Side-chain replacements in a minibinder against a Pseudomonas DRBM domain-containing protein

The target was a DRBM domain-containing protein from Pseudomonas.

Target sequence: MRHSSTTTAAYLQKILSYDRLKKRAVAKAATKDEIETLEREGYSLGWQDGLMMRECAPPFSVHSVQGRKYLAGYKAGKLHREFLNARGMRHVSRSVEKTSSGWHWIVLVEGQLAASGCEKTRKQAEGVAESTAIDKAFSPLI

Starting binder sequence: MSKKKEKEYIEDTAKTVKKMLDKADEEKKEDIADALGGSIEYPDEGISKKIAKKIIKKIIELMEEDA

Folding the sequences together gives this model.
């Protein structure tokens, strides 16, 4: 059956369905961890460059896995900046790490520390950090 | 933080992205859809894959209401 993707809604439905099928396929087959790592590396670097409105300058061959993913990430990062500007929002990020006293979490706003805390479990720390990140995302764009 | 604030974030984000889609030419619509797909495959450190999926589902709802 031929895909007739003339509407964006149909394409988005396919993306959601594909994620479920991809999880099933990964469980069946040996994965190529090196390829997935290269894909994440490329996409992440491109996304950061696009978000920060830097020049598109892939540090990889455009014909490589990393280079293609860099270009995809760059477009997505620029669109994310456009979204943030349309909402009057700042970019927020979070991380959680294990420490000797528990699970330490942080939230960054445009790369600067905005909040932190420590929780007894990883799940608690991730939940608190995500809730905090959402609260900070409502802050006005600087 | 409450599920009420999470729901508000999802709805507000979806509405903003829907507005971007409505203004976009076909090439930009594809780029936006690809970026939404990227948010599932390579989640932003700021929001979870779970929330990203809910945002996409809400966008689809808004598009179907226009139809």
């Amino acid at each position: 059956m031929r895909h007739s993707s003339t509407t964006t809604a149909a394409y988005l439905q396919k993306i959601l369905s594909y994620d479920r099928l991809k999880k099933r396929a990964v469980a069946k087959a040996a994965t190529k961890d090196e390829i997935e790592t290269l894909e994440r590396e490329g996409y992440s670097l491109g996304w950061q460059d696009g978000l920060m409105m830097r020049e598109c300058a892939p540090p990889f061959s455009v014909h490589s896995v990393q280079g293609r993913k860099y270009l995809a990430g760059y477009k997505a990062g620029k669109l994310h900046r456009e979204f943030l500007n349309a909402r009057g929002m700042r970019h927020v990020s979070r991380s959680v790490e294990k420490t000797s006293s528990g699970w330490h979490w942080i939230v960054l706003v445009e790369g600067q520390l905005a909040a932190s805390g420590c929780e007894k479990t990883r799940k608690q720390a991730e939940g608190v950090a995500e809730s905090t990140a959402i609260d900070k995302a409502f802050s006005p764009l600087i | 933080m409450s599920k009420k604030k999470e729901k508000e974030y999802i709805e507000d984000t979806a509405k903003t992205v829907k507005k971007m889609l409505d203004k976009a030419d076909e090439e930009k619509k594809e780029d936006i859809a690809d970026a939404l797909g990227g948010s599932i495959e390579y989640p932003d450190e700021g929001i979870s894959k779970k929330i990203a999926k809910k945002i996409i589902k809400k966008i689809i709802e808004l598009m179907e209401e226009d139809a």

All structures and binding outcomes described here were computed by a model, and none was measured.

The first mutant was A35V is written here as A35->V + E41->D, both in binder helix 2. A35 rested against target A76, while E41 formed a salt bridge with target K22 and lay near the like-charged target E39. The mutant came out far behind the start in the prediction, so the start remained the working design. The model could not place the altered binder with confidence. A branched valine may have crowded a close contact, or the shorter aspartate may have fallen short of K22, but neither replacement was tested alone.

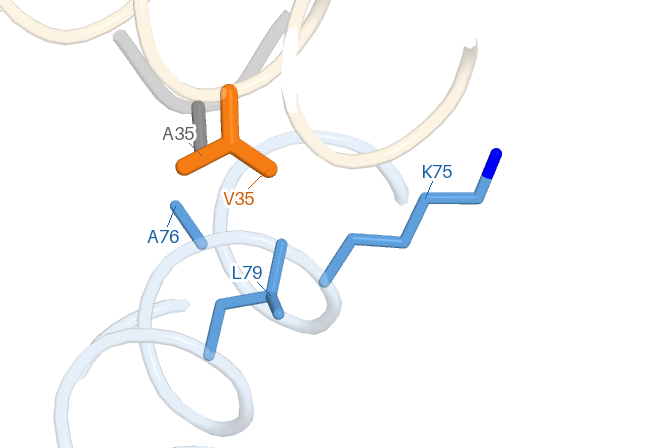
Binder A35->V near target K75, A76 and L79, with the old side chain in gray, the new one in orange and target residues in blue. These views use one predicted model apiece and draw its polar contacts as dashes; only those that persist from model to model count as bonds in the text.

E45->D changed the loop between binder helices 2 and 3, where E45 made backbone hydrogen bonds with target R94. It came out about level in the prediction and was not kept. D45 only grazed target H91, V92 and R94, which suggested that the original hydrogen bonds were dispensable.

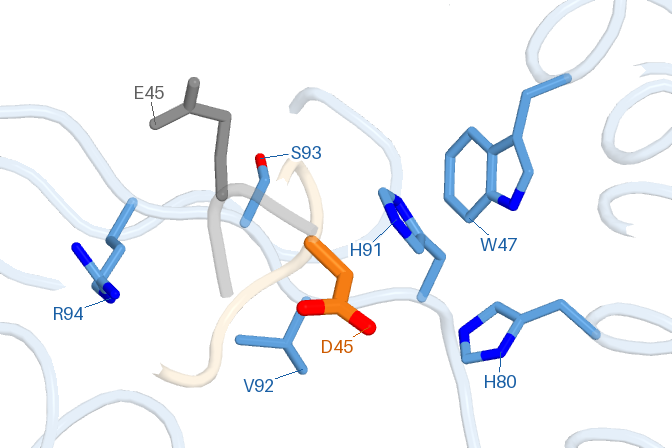
Binder E45->D with target W47, H80, H91, V92, S93 and R94.

V17->K replaced a helix 1 valine that lay against target F83. This mutant outperformed the start in silico and became the working design. K17 still touched F83, as the long hydrocarbon stem of a lysine allows. Elsewhere, binder K57 gained contact with target L16, and binder E45 lost a backbone hydrogen bond to target R94. The benefit may have come from these wider adjustments, since the local contact did not explain it.

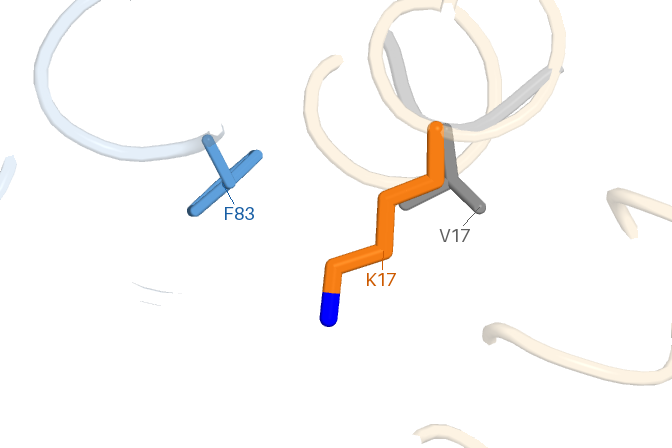
Binder V17->K beside target F83.

E6->I + G38->Y altered two positions that had little contact: E6 in helix 1 brushed target I134, and G38 in helix 2 brushed target Y43. The pair came out ahead in the prediction, and both replacements were carried forward. I6 settled against I134, and Y38 against target Y43 and A72. Binder D44 also reached Y43, while binder Y42 lost a hydrogen bond to target K69. Added nonpolar contact was a plausible reason, but this mutant could not show which replacement mattered.

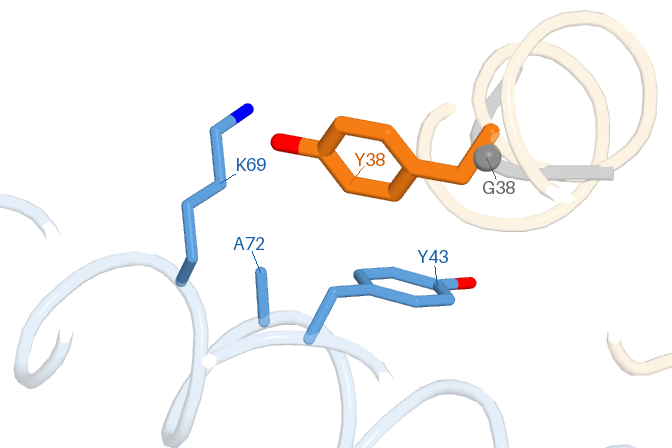
Binder G38->Y with target Y43, K69 and A72.

In M20->F, the helix 1 methionine being replaced touched target E82 and F83. The mutant underperformed the working design in silico and was set aside. F20 kept both contacts and added target A86, but among other shifts, binder T13 and T16 both lost touch with F83. The rigid ring probably fitted less easily than a flexible methionine, gaining surface at its neighbors' expense.

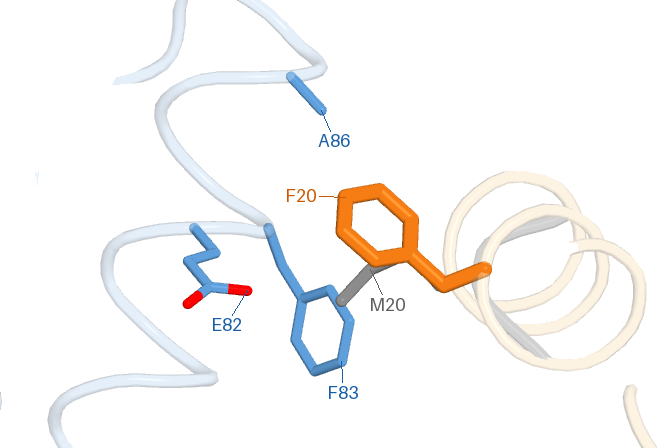
Binder M20->F with target E82, F83 and A86, the old binder superimposed on the new pose.

D12->Y + D44->W exchanged two acids for aromatics. D12 in helix 1 lay against target R87 and formed a salt bridge with it, while D44 in the loop touched target Y43 and W47. In the prediction this mutant fell far behind, and both aspartates stayed. Y12 hardly reached R87, and binder I6 lost target I134, although W44 kept the old contacts and added target S44. Losing the charge pair was one likely cost, but the bulky tryptophan could also have been responsible.

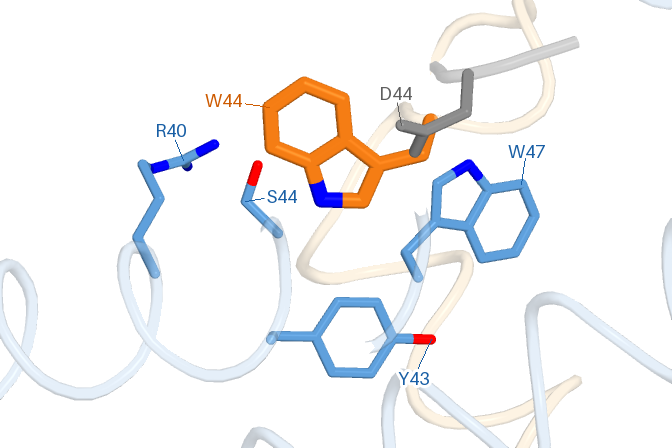
Binder D44->W with target R40, Y43, S44 and W47.

K17->R kept the positive charge at the helix 1 position that touched target F83. It underperformed by a wide margin in silico, so lysine was retained. R17 still met F83 and added a hydrogen bond to target H80. Meanwhile the binder loop rearranged: D44 lost target Y43, and E45 left H80 for target S93 and the backbone of R94. The larger guanidinium group may have displaced the loop from H80. Positive charge alone was evidently not enough at this position.

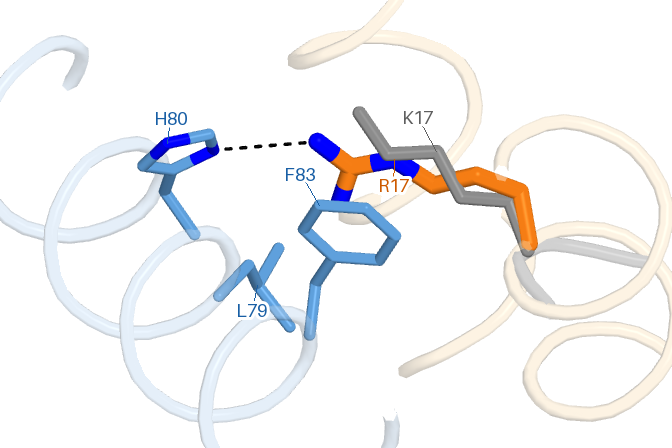
Binder K17->R with target L79, H80 and F83, the old binder overlaid on the new pose.

T16->S + I51->R combined changes in helices 1 and 3. T16 sat against target F83 and R87, and I51 against target E130. The mutant came out behind in the prediction and was dropped. S16 kept both partners and R51 formed a salt bridge with E130, but binder D12 no longer nestled against R87, and binder D44 lost target Y43. Either the missing threonine methyl or the long arginine could have outweighed the new charge pair.

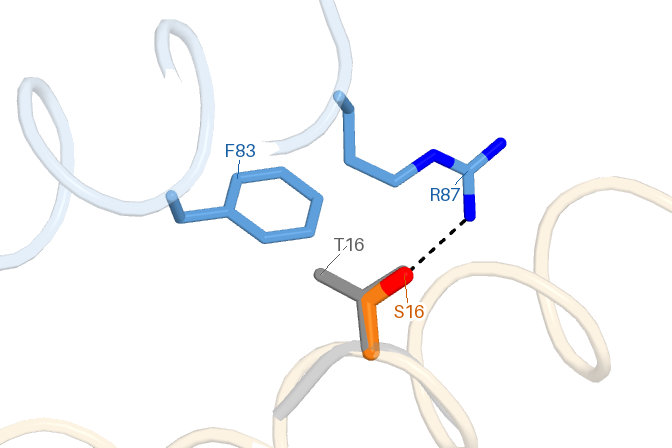
Binder T16->S with target F83 and R87, the old binder superimposed on the new pose.

K28->Q replaced a helix 2 lysine that formed a salt bridge with target E82. The prediction put it far behind the working design, which stayed as it was. Q28 found no lasting partner on the target. Binder M20 also lost E82, and binder D44 lost target Y43. A neutral glutamine cannot form an ion pair, so the result suggested that this salt bridge helped hold the surrounding interface in place.

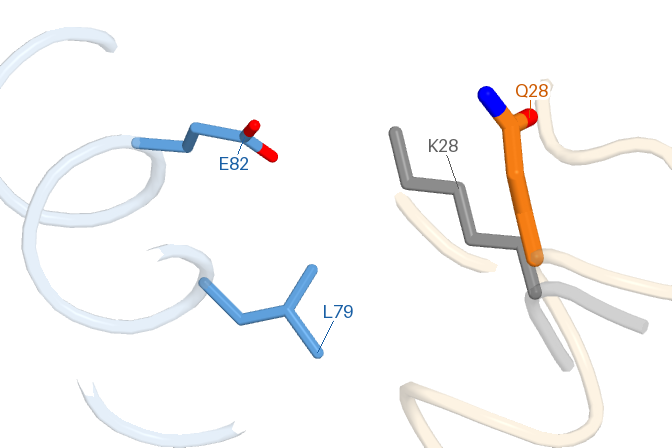
Binder K28->Q with target L79 and E82.

Y38->F removed the hydroxyl from the helix 2 tyrosine that lay against target Y43 and A72. The mutant underperformed in silico and was not adopted. F38 touched the same two residues, and binder E41 gained a salt bridge with target K22, so the contacts did not explain the loss. If a ring occupied this site, a polar tip may have made it easier to accommodate.

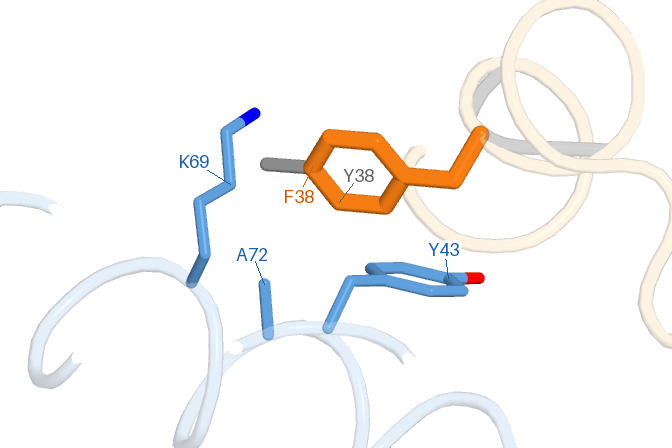
Binder Y38->F with target Y43, K69 and A72, the old binder overlaid on the new pose.

I51->T changed only the helix 3 isoleucine resting against target E130. It came out ahead in the prediction and joined the working design. T51 formed a hydrogen bond with E130, and a small hydroxyl-bearing side chain probably suited that carboxylate better than a hydrocarbon did. The binder loop shifted as well: D44 moved from target Y43 to H80, and E45 gained hydrogen bonds to target Q48 and H91. Binder I6 lost its contact with target I134.

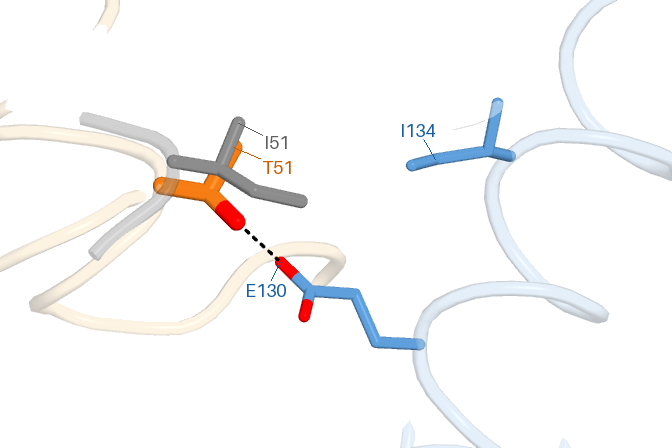
Binder I51->T with target E130 and I134.

Y38->G put the starting glycine back in helix 2, in place of the ring that touched target Y43 and A72. This mutant outperformed the working design in silico and succeeded it. G38 only skimmed Y43. In the binder loop, D44 now hydrogen-bonded to target W47 and Q48, and E45 lay against W47, replacing the loop contacts that had arrived with T51. Removing the ring may have let the loop settle more favorably. Tyrosine had therefore been unnecessary, at least with T51 present, even though it had entered as part of an improved pair.

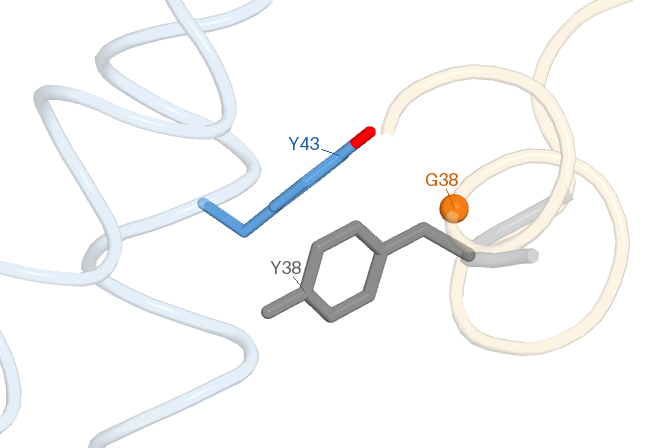
Binder Y38->G beside target Y43, the old binder superimposed on the new pose.

I60->M replaced a helix 3 isoleucine that had touched target L12 and Q13 at the start but had no consistent partner in the working design. The two designs performed about equally in silico, and isoleucine stayed. M60 reached L12 and Q13, and further contacts appeared, including binder L21 with target T8 and binder I56 with target L12. Extra contact with this N-terminal stretch of the target seemed to add little.

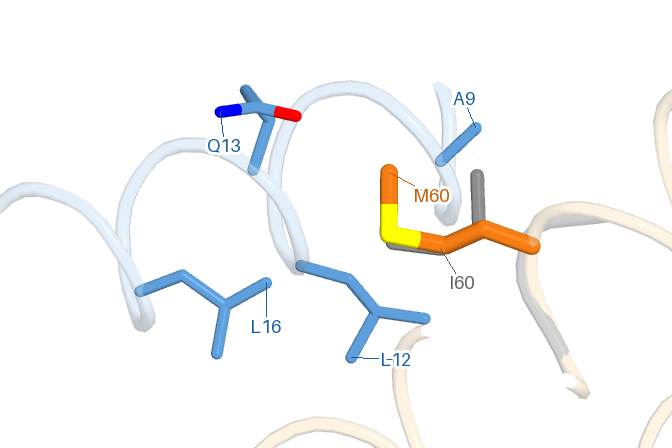
Binder I60->M with target A9, L12, Q13 and L16.

D31->A removed a helix 2 acid that formed a salt bridge with target K75. The prediction was essentially unchanged, and the replacement was not carried forward. A31 made only glancing contact with target L79, and binder D44 lost its hydrogen bond to target Q48. Unlike the bridge made by binder K28 one turn away, this one appeared expendable.

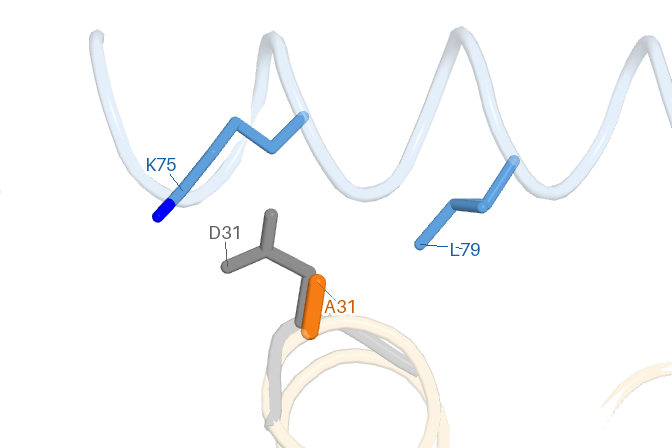
Binder D31->A with target K75 and L79.

I56->Q changed another helix 3 isoleucine, which had touched target L12 and L16 at the start but made no persistent target contact in the working design. The mutant underperformed heavily in silico and was discarded. No reliable arrangement of the complex emerged, so there were no new contacts to interpret. One possibility was that I56 supported the binder's own hydrophobic core, where a polar amide would fit poorly.

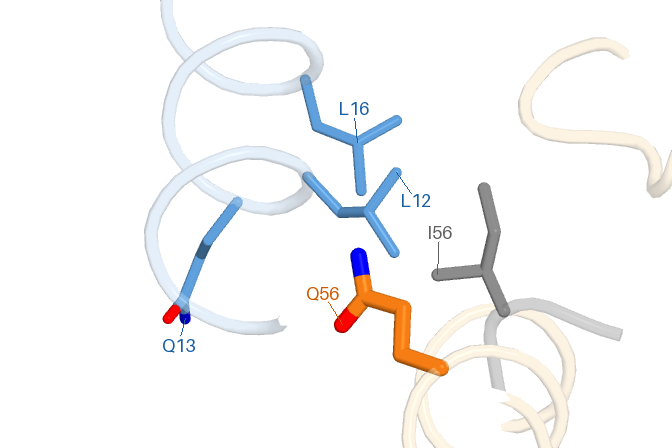
Binder I56->Q with target L12, Q13 and L16.

K17->V returned the starting valine to helix 1, where lysine lay against target F83. It came out behind in the prediction, and lysine stayed. V17 also touched F83, but binder D44 lost its hydrogen bonds to target W47 and Q48, and binder E45 moved from W47 to target S93 and the R94 backbone. Arginine at position 17 had brought E45 to the same partners, so lysine's advantage over both may have been indirect, acting through the position of the loop.

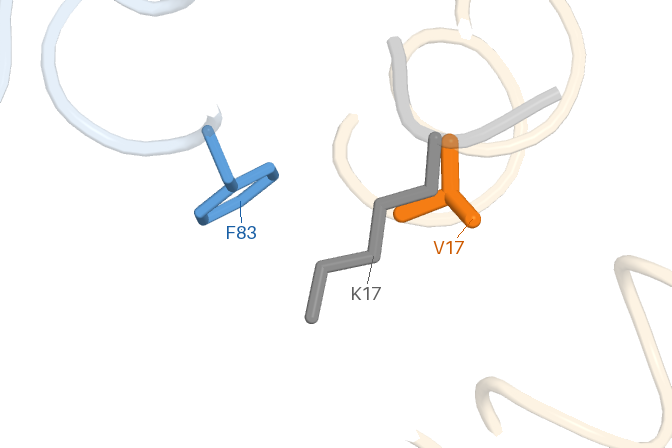
Binder K17->V beside target F83.

The best design overall carried E6->I + V17->K + I51->T. It came out far ahead of the start in the prediction, and its interface was modelled with confidence.

Final binder sequence: MSKKKIKEYIEDTAKTKKKMLDKADEEKKEDIADALGGSIEYPDEGISKKTAKKIIKKIIELMEEDA

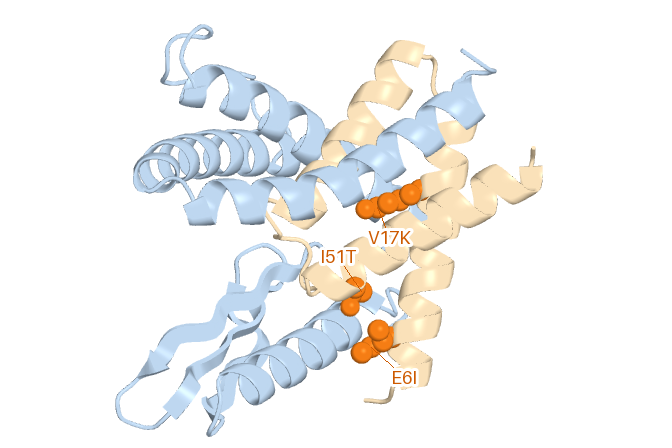
The whole final complex, with the target in pale blue, the binder in pale orange and the side chains that differ from the start as orange spheres.

The predictions favored a binder whose helix 1 surrounded target F83 with T13, T16, K17 and M20. Lysine was preferred to valine or arginine at position 17, and flexible methionine to phenylalanine at 20. On the same helix, Y9 covered target M89, I134 and F138, while K5 and D12 paired with target D135 and R87, respectively. None of those three was tested alone, and neither was I6. On helix 2, the predictions favored a positive charge at position 28 facing target E82, whereas the acid at 31 was optional. Binder I32 and A35 supplied nonpolar contact with target L79 and A76, and glycine was preferred to tyrosine at 38 once T51 was present.

In the favored binder loop, Y42 lay against target E39, R40 and Y43, D44 hydrogen-bonded to target W47 and Q48, and G46 and I47 made backbone hydrogen bonds with the target strand at V92 and R94. Target E130 was best served by small hydroxyl side chains, binder S48 and T51. The predictions argued against neutralizing binder position 28, adding bulk at 17 or 20, placing phenylalanine at 38, or putting glutamine in place of the hydrophobic I56. They also disfavored A35->V + E41->D, D12->Y + D44->W and T16->S + I51->R, each judged only as a pair.